# Substitutions in a minibinder against a molluscan ADF-H domain

The target is a molluscan protein containing an actin-depolymerizing factor homology (ADF-H) domain.

Target sequence: MASGVAVSDECIRVYDEIKMGHQWLYIIYRVSEDLRTIIVEEKAGHDKTYQDFVARLKQAEAKRQCRYAVFDVRFIQNDVPQERLAFFLWSPDMATIKQKMIYTSSKQALRNKMRGIHAEIQCTEDSDLTMSNILERICSKYT

Starting 76-residue binder: MSEELRELAFSLLDLIDESEDVSSSVDFYPADEGGGGNEDVLVFRVRVRDIVIRFYHLKDEDGNYLLRRIVIERRQ

Co-folded model of the target and the binder:
Amino acid sequence: MASGVAVSDECIRVYDEIKMGHQWLYIIYRVSEDLRTIIVEEKAGHDKTYQDFVARLKQAEAKRQCRYAVFDVRFIQNDVPQERLAFFLWSPDMATIKQKMIYTSSKQALRNKMRGIHAEIQCTEDSDLTMSNILERICSKYT
Amino acid sequence: MSEELRELAFSLLDLIDESEDVSSSVDFYPADEGGGGNEDVLVFRVRVRDIVIRFYHLKDEDGNYLLRRIVIERRQ
């Protein structure tokens, strides 16, 4: 409880919307300013792109902040469409040390509410966020 | 007590984050120094100049890593 961060009900509801309803391309989560609660910052529909997602993460970096996210990664493998939910810990090198500690220590509490995540990806810099890197990490889990 | 430790940790981290000194390095690792790689224990390590600060966390049943101990050492 003392260093624990609660997961808001909205986090769980919106995760179900992306997992079960396929409503969103991505969801971004953050820790509230009082550092007590994980909340939904943004849910973005399929009119957005991966570059829009990256731009939002870069906005957090400009504030020296971390984020969590879930992204609905879609690709074709062996002529078959695939869909995989990827969980992101965005922990940019420029984030404050306090942010890094809070997000890492609270991550599993959020993840425990998210059944069906295919891959968990920690990113700290721009090169970690290329779609080719993300796909490599997702596809390598099948080898 | 745990809340007081949390407040102390945040104050320390705020001081480090606001310092004009050489940038610190940080990393997290499971504490396996007690033998056996206990995944319930997570250590956040901060290095600032010749000082190393370790923040020891213990995972609760909800998956939160709760701060239990702060150790400050001078690296010589």
């Amino acid at each position: 409880m003392a260093s624990g961060v609660a997961v808001s009900d909205e986090c769980i509801r919106v995760y179900d919307e992306i997992k079960m309803g396929h409503q969103w391309l991505y969801i971004i989560y953050r820790v509230s300013e009082d550092l007590r609660t994980i909340i939904v910052e943004e849910k973005a529909g399929h009119d957005k792109t991966y570059q829009d997602f990256v731009a939002r993460l870069k906005q957090a970096e400009a504030k020296r902040q971390c984020r969590y996210a879930v992204f609905d990664v879609r690709f074709i493998q062996n002529d078959v469409p695939q869909e995989r939910l990827a969980f992101f810990l965005w922990s940019p090198d420029m984030a404050t040390i306090k942010q890094k500690m809070i997000y890492t220590s609270s991550k599993q509490a959020l993840r425990n509410k998210m059944r069906g995540i295919h891959a968990e990806i920690q990113c700290t810099e721009d090169s970690d966020l290329t779609m080719s890197n993300i796909l490599e990490r997702i596809c390598s889990k099948y080898t | 007590m745990s809340e007081e430790l949390r407040e102390l940790a945040f104050s320390l981290l705020d001081l480090i984050d606001e310092s004009e000194d050489v940038s610190s390095s940080v990393d997290f690792y499971p504490a396996d120094e007690g033998g056996g790689g206990n995944e319930d224990v997570l250590v956040f390590r901060v290095r600032v100049r010749d000082i190393v600060i370790r923040f020891y966390h213990l995972k609760d049943e909800d998956g939160n890593y709760l701060l239990r101990r702060i150790v400050i050492e001078r690296r010589q």

The site centers on the target helix spanning I97 to N112, flanked by the N-terminus and loop residues L35, R36, R64 and T96. All structures and binding outcomes are computed, not measured. Each candidate is made from the current lead, initially the starting binder. Residues belong to the binder unless labeled as the target's.

## L13V/F55Q

Helix residue L13 packs against target I97, K98 and M101, and strand residue F55 against target M101. Predicted binding deteriorates sharply. Both replacements keep these partners, but D17 loses its hold on target I97. A shorter valine and a polar glutamine probably cover this nonpolar surface less well.

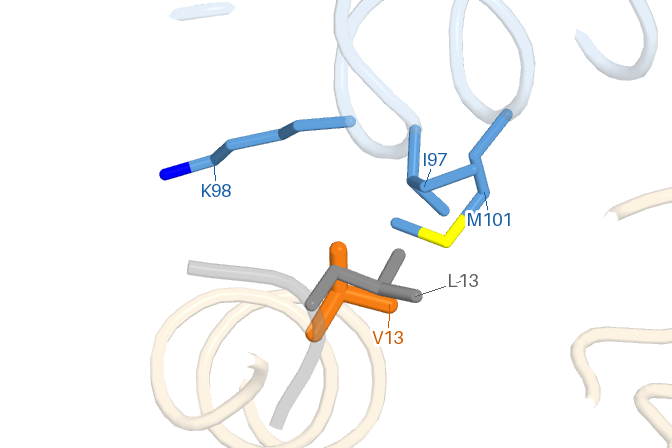
L13V beside target I97, K98 and M101, with the old side chain gray, the new one orange and target residues blue. The close-ups each come from a single predicted structure, whose polar contacts are dashed; the discussion ignores those that don't recur across predictions.

## L13K/D62M

L13 is varied alongside loop residue D62, whose backbone hydrogen-bonds to target N112. The variant is expected to bind far less tightly. M62 preserves that bond and K13 keeps leucine's neighbors. A positive charge near target K98 and the hydrophobic patch may be costly.

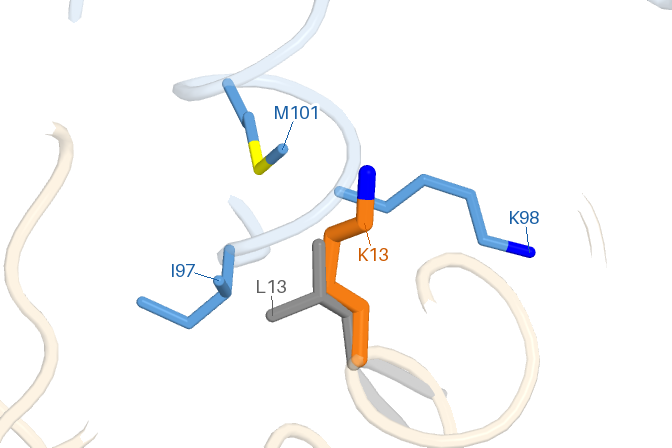
L13K with target I97, K98 and M101.

## V46T/L66H

On the sheet, V46 contacts target I97 and L66 contacts target S3. This candidate underperforms the current lead in modeled binding. H66 adds hydrogen bonds to target S3 and G4, but T46 and F44 lose target I97. The polar gains apparently fail to offset lost packing.

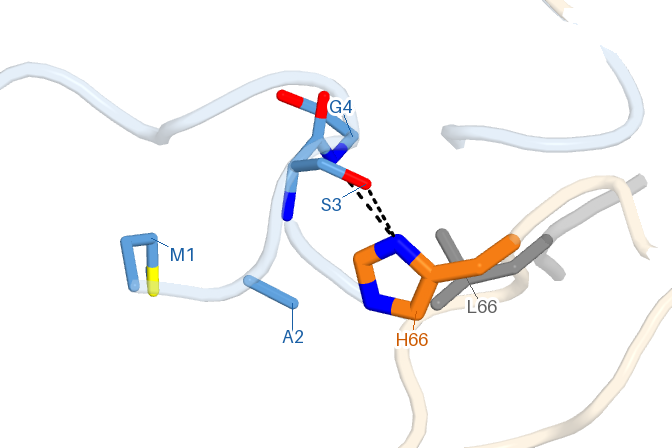
L66H with target M1, A2, S3 and G4.

## A9M/V41I

Helix residue A9 only grazes target M101, and strand residue V41 has no stable target contact. The variant is predicted to gain affinity and becomes the current lead. M9 reaches target M101, while I41 stays off the interface. V22 also picks up target I97, and V26 and L42 meet target T104. Better hydrophobic coverage is plausible, but neither substitution is tested alone.

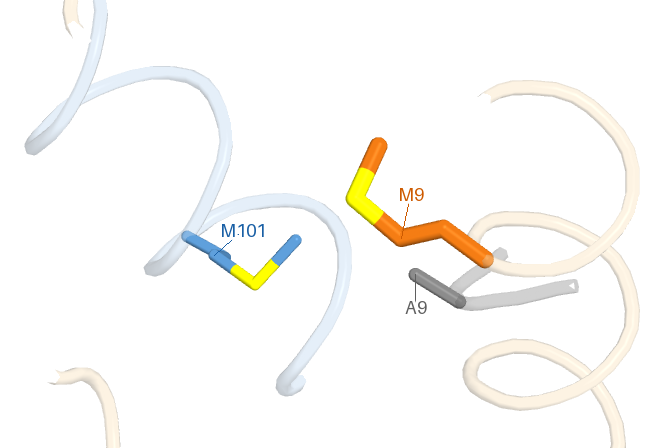
A9M beside target M101.

## S2D/D21G

S2 brushes target M1 and A2, while loop residue D21 makes no lasting contact. Put simply, the modeled binder sticks about as before, and the pair is not kept. D2 rests against target A2 and G21 remains uninvolved, suggesting tolerant, peripheral positions.

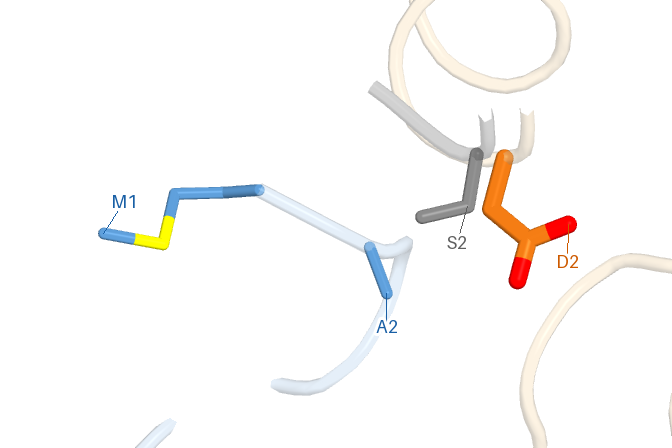
S2D near target M1 and A2.

## R6W/L42F

Helix residue R6 hydrogen-bonds to the target L35 backbone, near the like charge of target R36. Strand residue L42 contacts target T104. Computed binding falls steeply. W6 trades the hydrogen bond for packing on target S3 and I102, and F42 loses its contact. These losses seemingly outweigh any relief of charge repulsion.

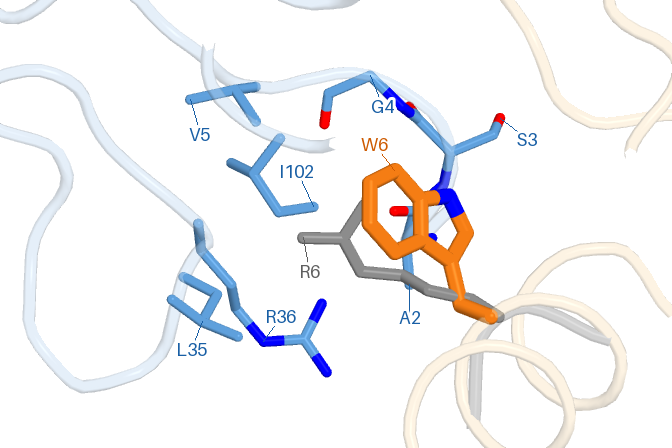
R6W among target S3, L35, R36 and I102.

## F44W/D62Y

Strand residue F44 covers target I97, K100 and M101, and the D62 backbone bonds to target N112. The model suggests weaker binding. Y62 retains the bond, while W44 exchanges target I97 for T104. The larger ring may fit less comfortably.

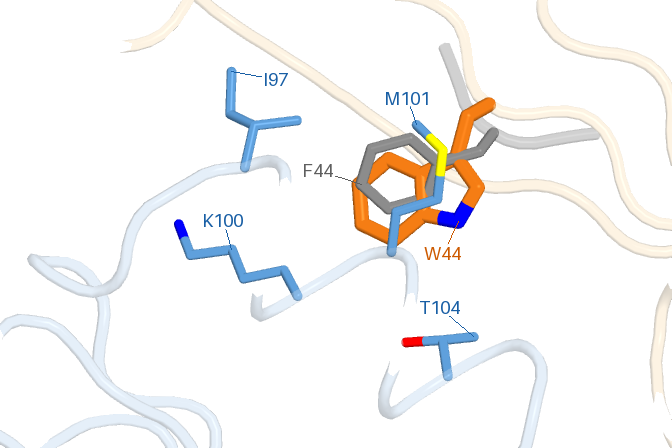
F44W with target I97, K100, M101 and T104.

## E3Q/F44M

E3, at the start of the helix, forms a salt bridge with target R36, and F44 lies against the target helix. The candidate falls far short of the current lead in predicted binding. Neutral Q3 hardly reaches target R36, and M44 keeps only target M101. Losing either the charge pair or the broad aromatic face could be responsible.

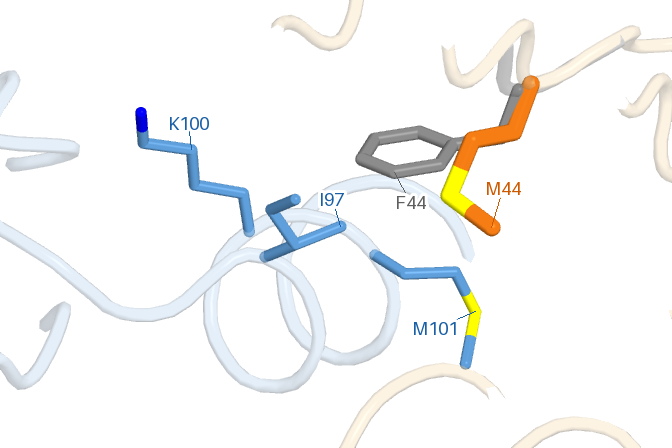
F44M with target I97, K100 and M101.

## S24I/V26T

On the first strand, S24 skims target I97 and K100, and V26 contacts target T104. The variant is expected to lose affinity. I24 packs against target I97 and K100, but T26 largely releases target T104, and D17 loses its bond to the target K98 backbone. These losses may cancel the added packing.

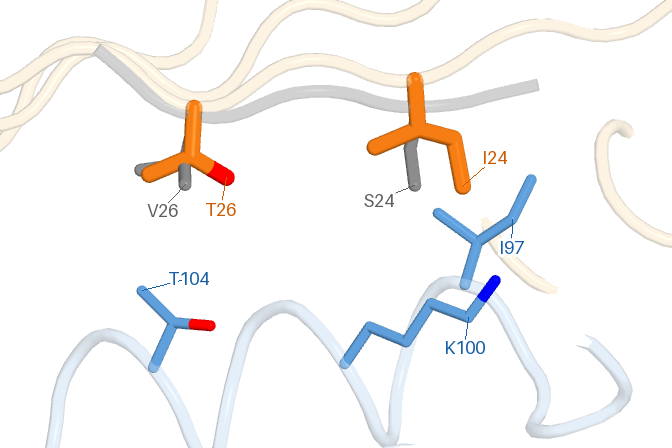
S24I/V26T with target I97, K100 and T104.

## D17F/R68Y

Helix residue D17 contacts target T96 and hydrogen-bonds to the backbone of target I97 and K98. Strand residue R68 lies off the interface. Predicted binding is much weaker, and no reliable bound arrangement emerges. Aspartate probably caps the start of the target helix by accepting bonds from exposed backbone amides, which phenylalanine cannot do.

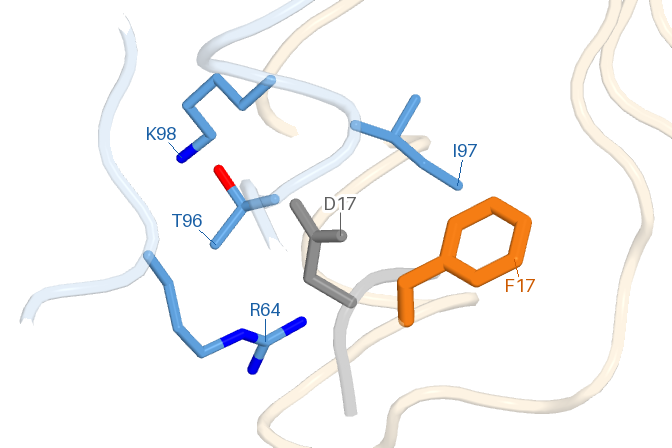
D17F with target R64, T96, I97 and K98.

## S2E/V26A

S2 lies loosely by the target N-terminus, and V26 rests on target T104. Modeled binding deteriorates markedly. E2 remains marginal, while A26 shifts to target I97, and I16, V22 and L42 lose contacts. The smaller alanine may unsettle packing along the sheet.

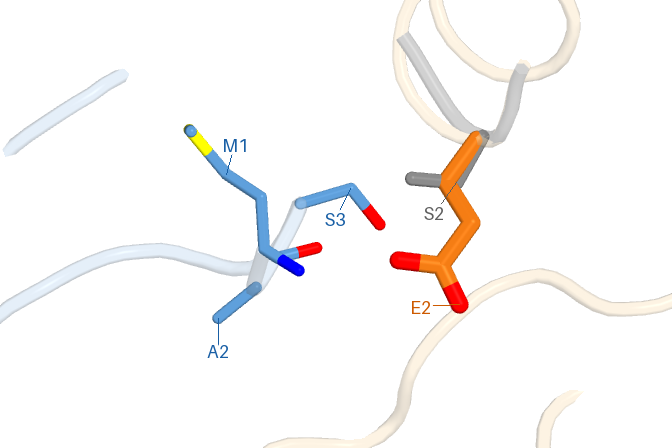
S2E near target M1, A2 and S3.

## F44V/F55V

Both phenylalanines meet target M101, and F44 also reaches target I97 and K100. The variant is predicted to bind far less tightly. Each valine touches only target M101, and removing both rings probably leaves the interface underfilled.

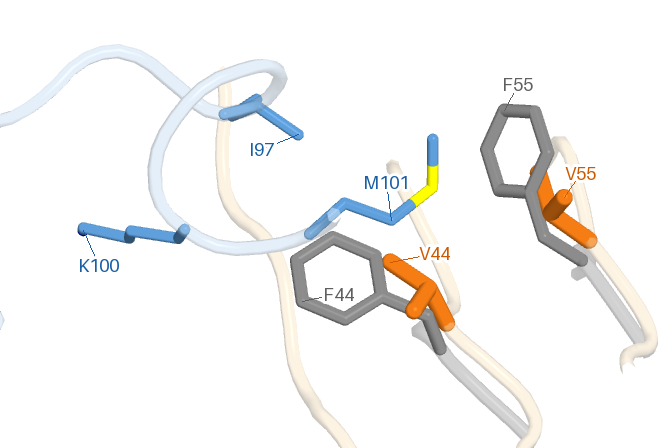
F44V/F55V with target I97, K100 and M101.

## F10M/D17F

Helix residue F10 packs against target L35, K98 and I102, while D17 bonds to the start of the target helix. This candidate greatly underperforms in computed binding, and its placement is uncertain. A second such result with D17F implicates the lost aspartate, leaving the effect of F10M unresolved.

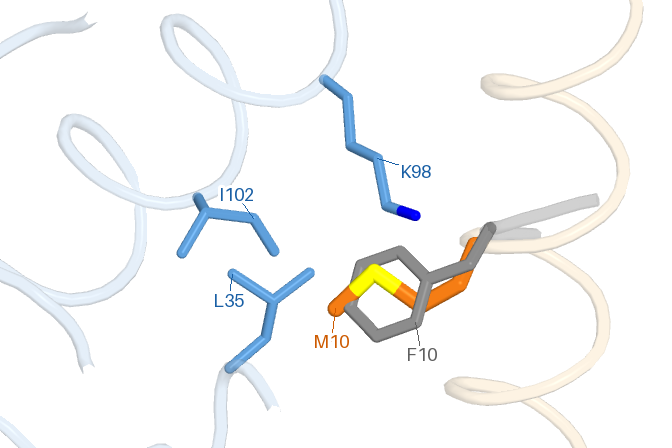
F10M with target L35, K98 and I102.

## I16M/G63D

Helix residue I16 contacts target I97, and G63, on the last strand, skirts target S105, Q108, A109 and N112. A large loss of affinity is predicted. M16 disengages, and D62 loses its bond to target N112. D63 nevertheless packs against target Q108 and bonds to target A109 and N112, so contacts alone explain the result poorly. Glycine may permit a backbone shape that aspartate strains.

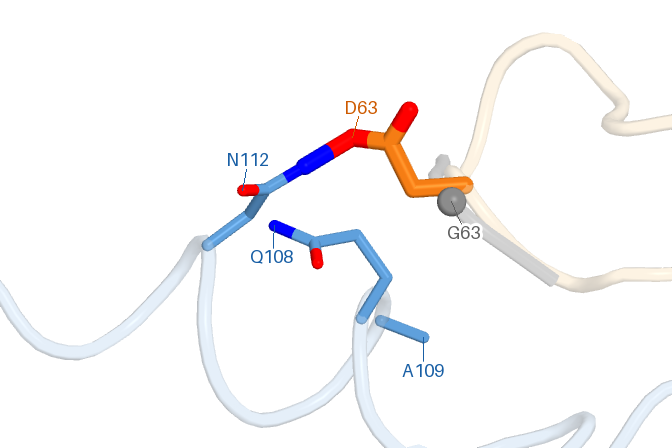
G63D with target Q108, A109 and N112.

## H57L/L66V

Strand residue H57 contacts target M101, while L66 now only brushes the target N-terminus. In the model, the binder holds about as tightly as before, and the current lead stays. L57 maintains the packing and V66 remains marginal, suggesting that histidine's polarity is dispensable here.

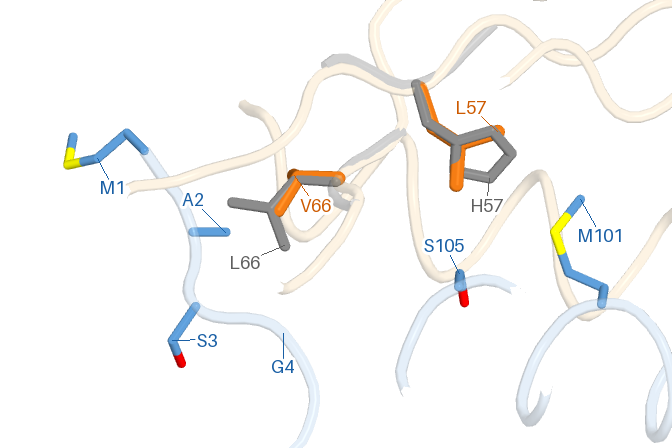
H57L/L66V with target M1, G4, M101 and S105.

## S2D/S24L

S2 makes only glancing contact with target M1 and A2, as does S24 with target I97 and K100. Predicted binding improves, and this becomes the current lead. L24 packs against target I97, K100 and M101, while F44 shifts toward target T104 and S105. D2 stays peripheral and appeared in an earlier neutral pair, making leucine the likelier contributor. Its shape may fit better than isoleucine's, although S24I was tested only with V26T.

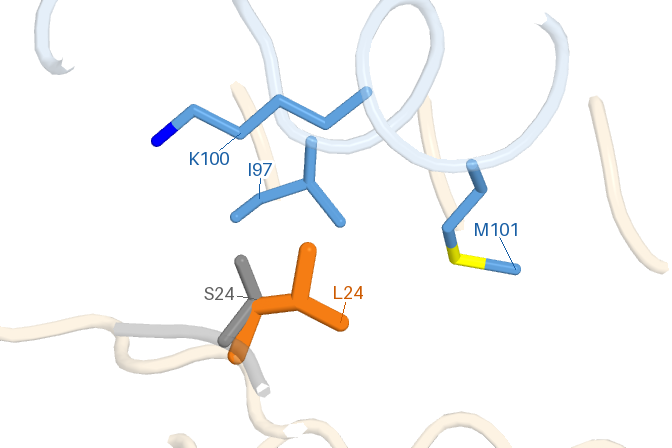
S24L with target I97, K100 and M101.

## M9I/R68A

M9 packs against target M101, and R68 has no stable contact. The variant is expected to bind about as tightly as the current lead and is not kept. I9 loses target M101, A68 remains uninvolved, and R6 moves its hydrogen bond from target L35 to D34. The methionine contact therefore seems dispensable in this background.

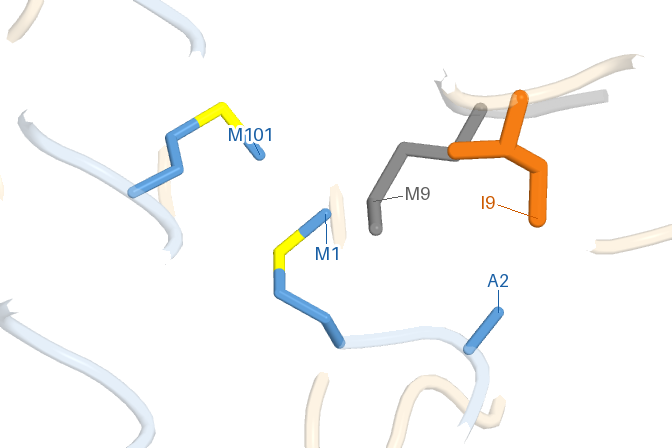
M9I with target M1, A2 and M101.

## D17A/N64L

D17 bonds to the target I97 and K98 backbone, while N64, on the last strand, contacts target G4 and bonds to the target V5 backbone. Computed binding is far weaker. A17 disengages, L64 moves to target A109, and Y65 loses its backbone bond to target S105. Neither nonpolar side chain can replace the original hydrogen bonds, a likely cause.

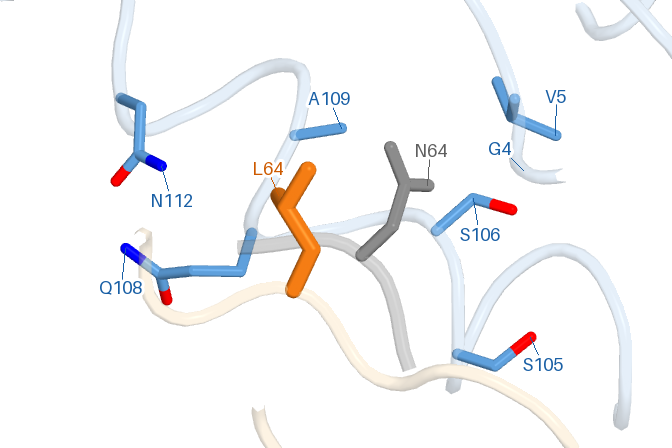
N64L with target G4, V5, S105 and A109.

## V46F/H57S

In the current lead, V46 only grazes target I97 and M101, and H57 grazes target S105. The variant is predicted to lose much of its affinity. F46 packs against target I97 and M101, but the binder shifts and L24 loses its contacts. The ring may crowd out leucine, while the small S57 may remove support.

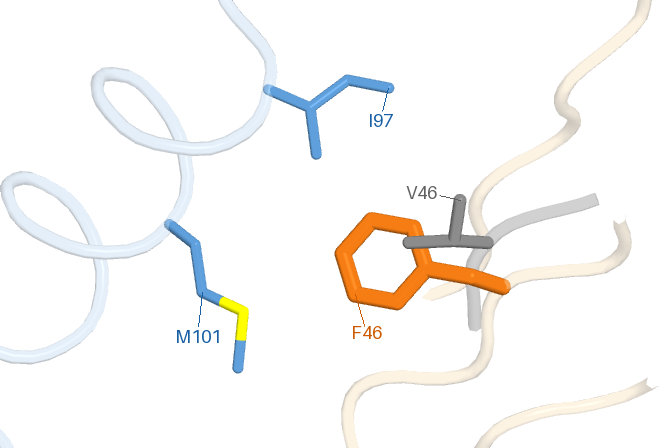
V46F with target I97 and M101.

## Resulting design

The best design carries S2D/A9M/S24L/V41I. It is predicted to bind far better than the starting binder, with a confidently modeled interface.

Final sequence: MDEELRELMFSLLDLIDESEDVSLSVDFYPADEGGGGNEDILVFRVRVRDIVIRFYHLKDEDGNYLLRRIVIERRQ

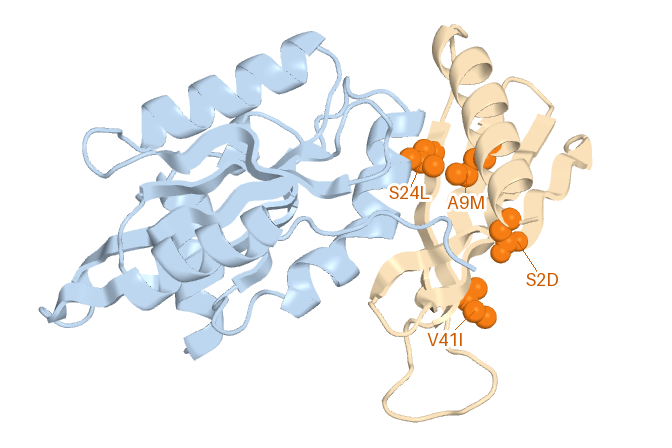
The final complex, with the target pale blue, the binder pale orange and side chains that differ from the start as orange spheres.

## What the predictions favor

The predictions favor well-fitted hydrophobic coverage of the target helix, especially target I97 and M101. The binder supplies leucines at 13 and 24 and phenylalanines at 44 and 55. F10 covers target L35 and I102, and L42 covers target T104 and S105. Position 9 accepts methionine or isoleucine.

Polar contacts surround this core. Aspartate is favored at 17, facing the backbone at the start of the target helix. The acidic E3 and D14 pair with target R36 and K98, while R6, N64 and the backbones of D62 and Y65 provide hydrogen bonds.

Because substitutions come in pairs, individual effects remain inferences. The predictions argue against replacing D17 or G63, putting polar groups into the hydrophobic core, shrinking V26 or the central aromatics, and adding bulky rings at 6, 42 or 46. Extra contacts appear useful only when the surrounding fit is preserved.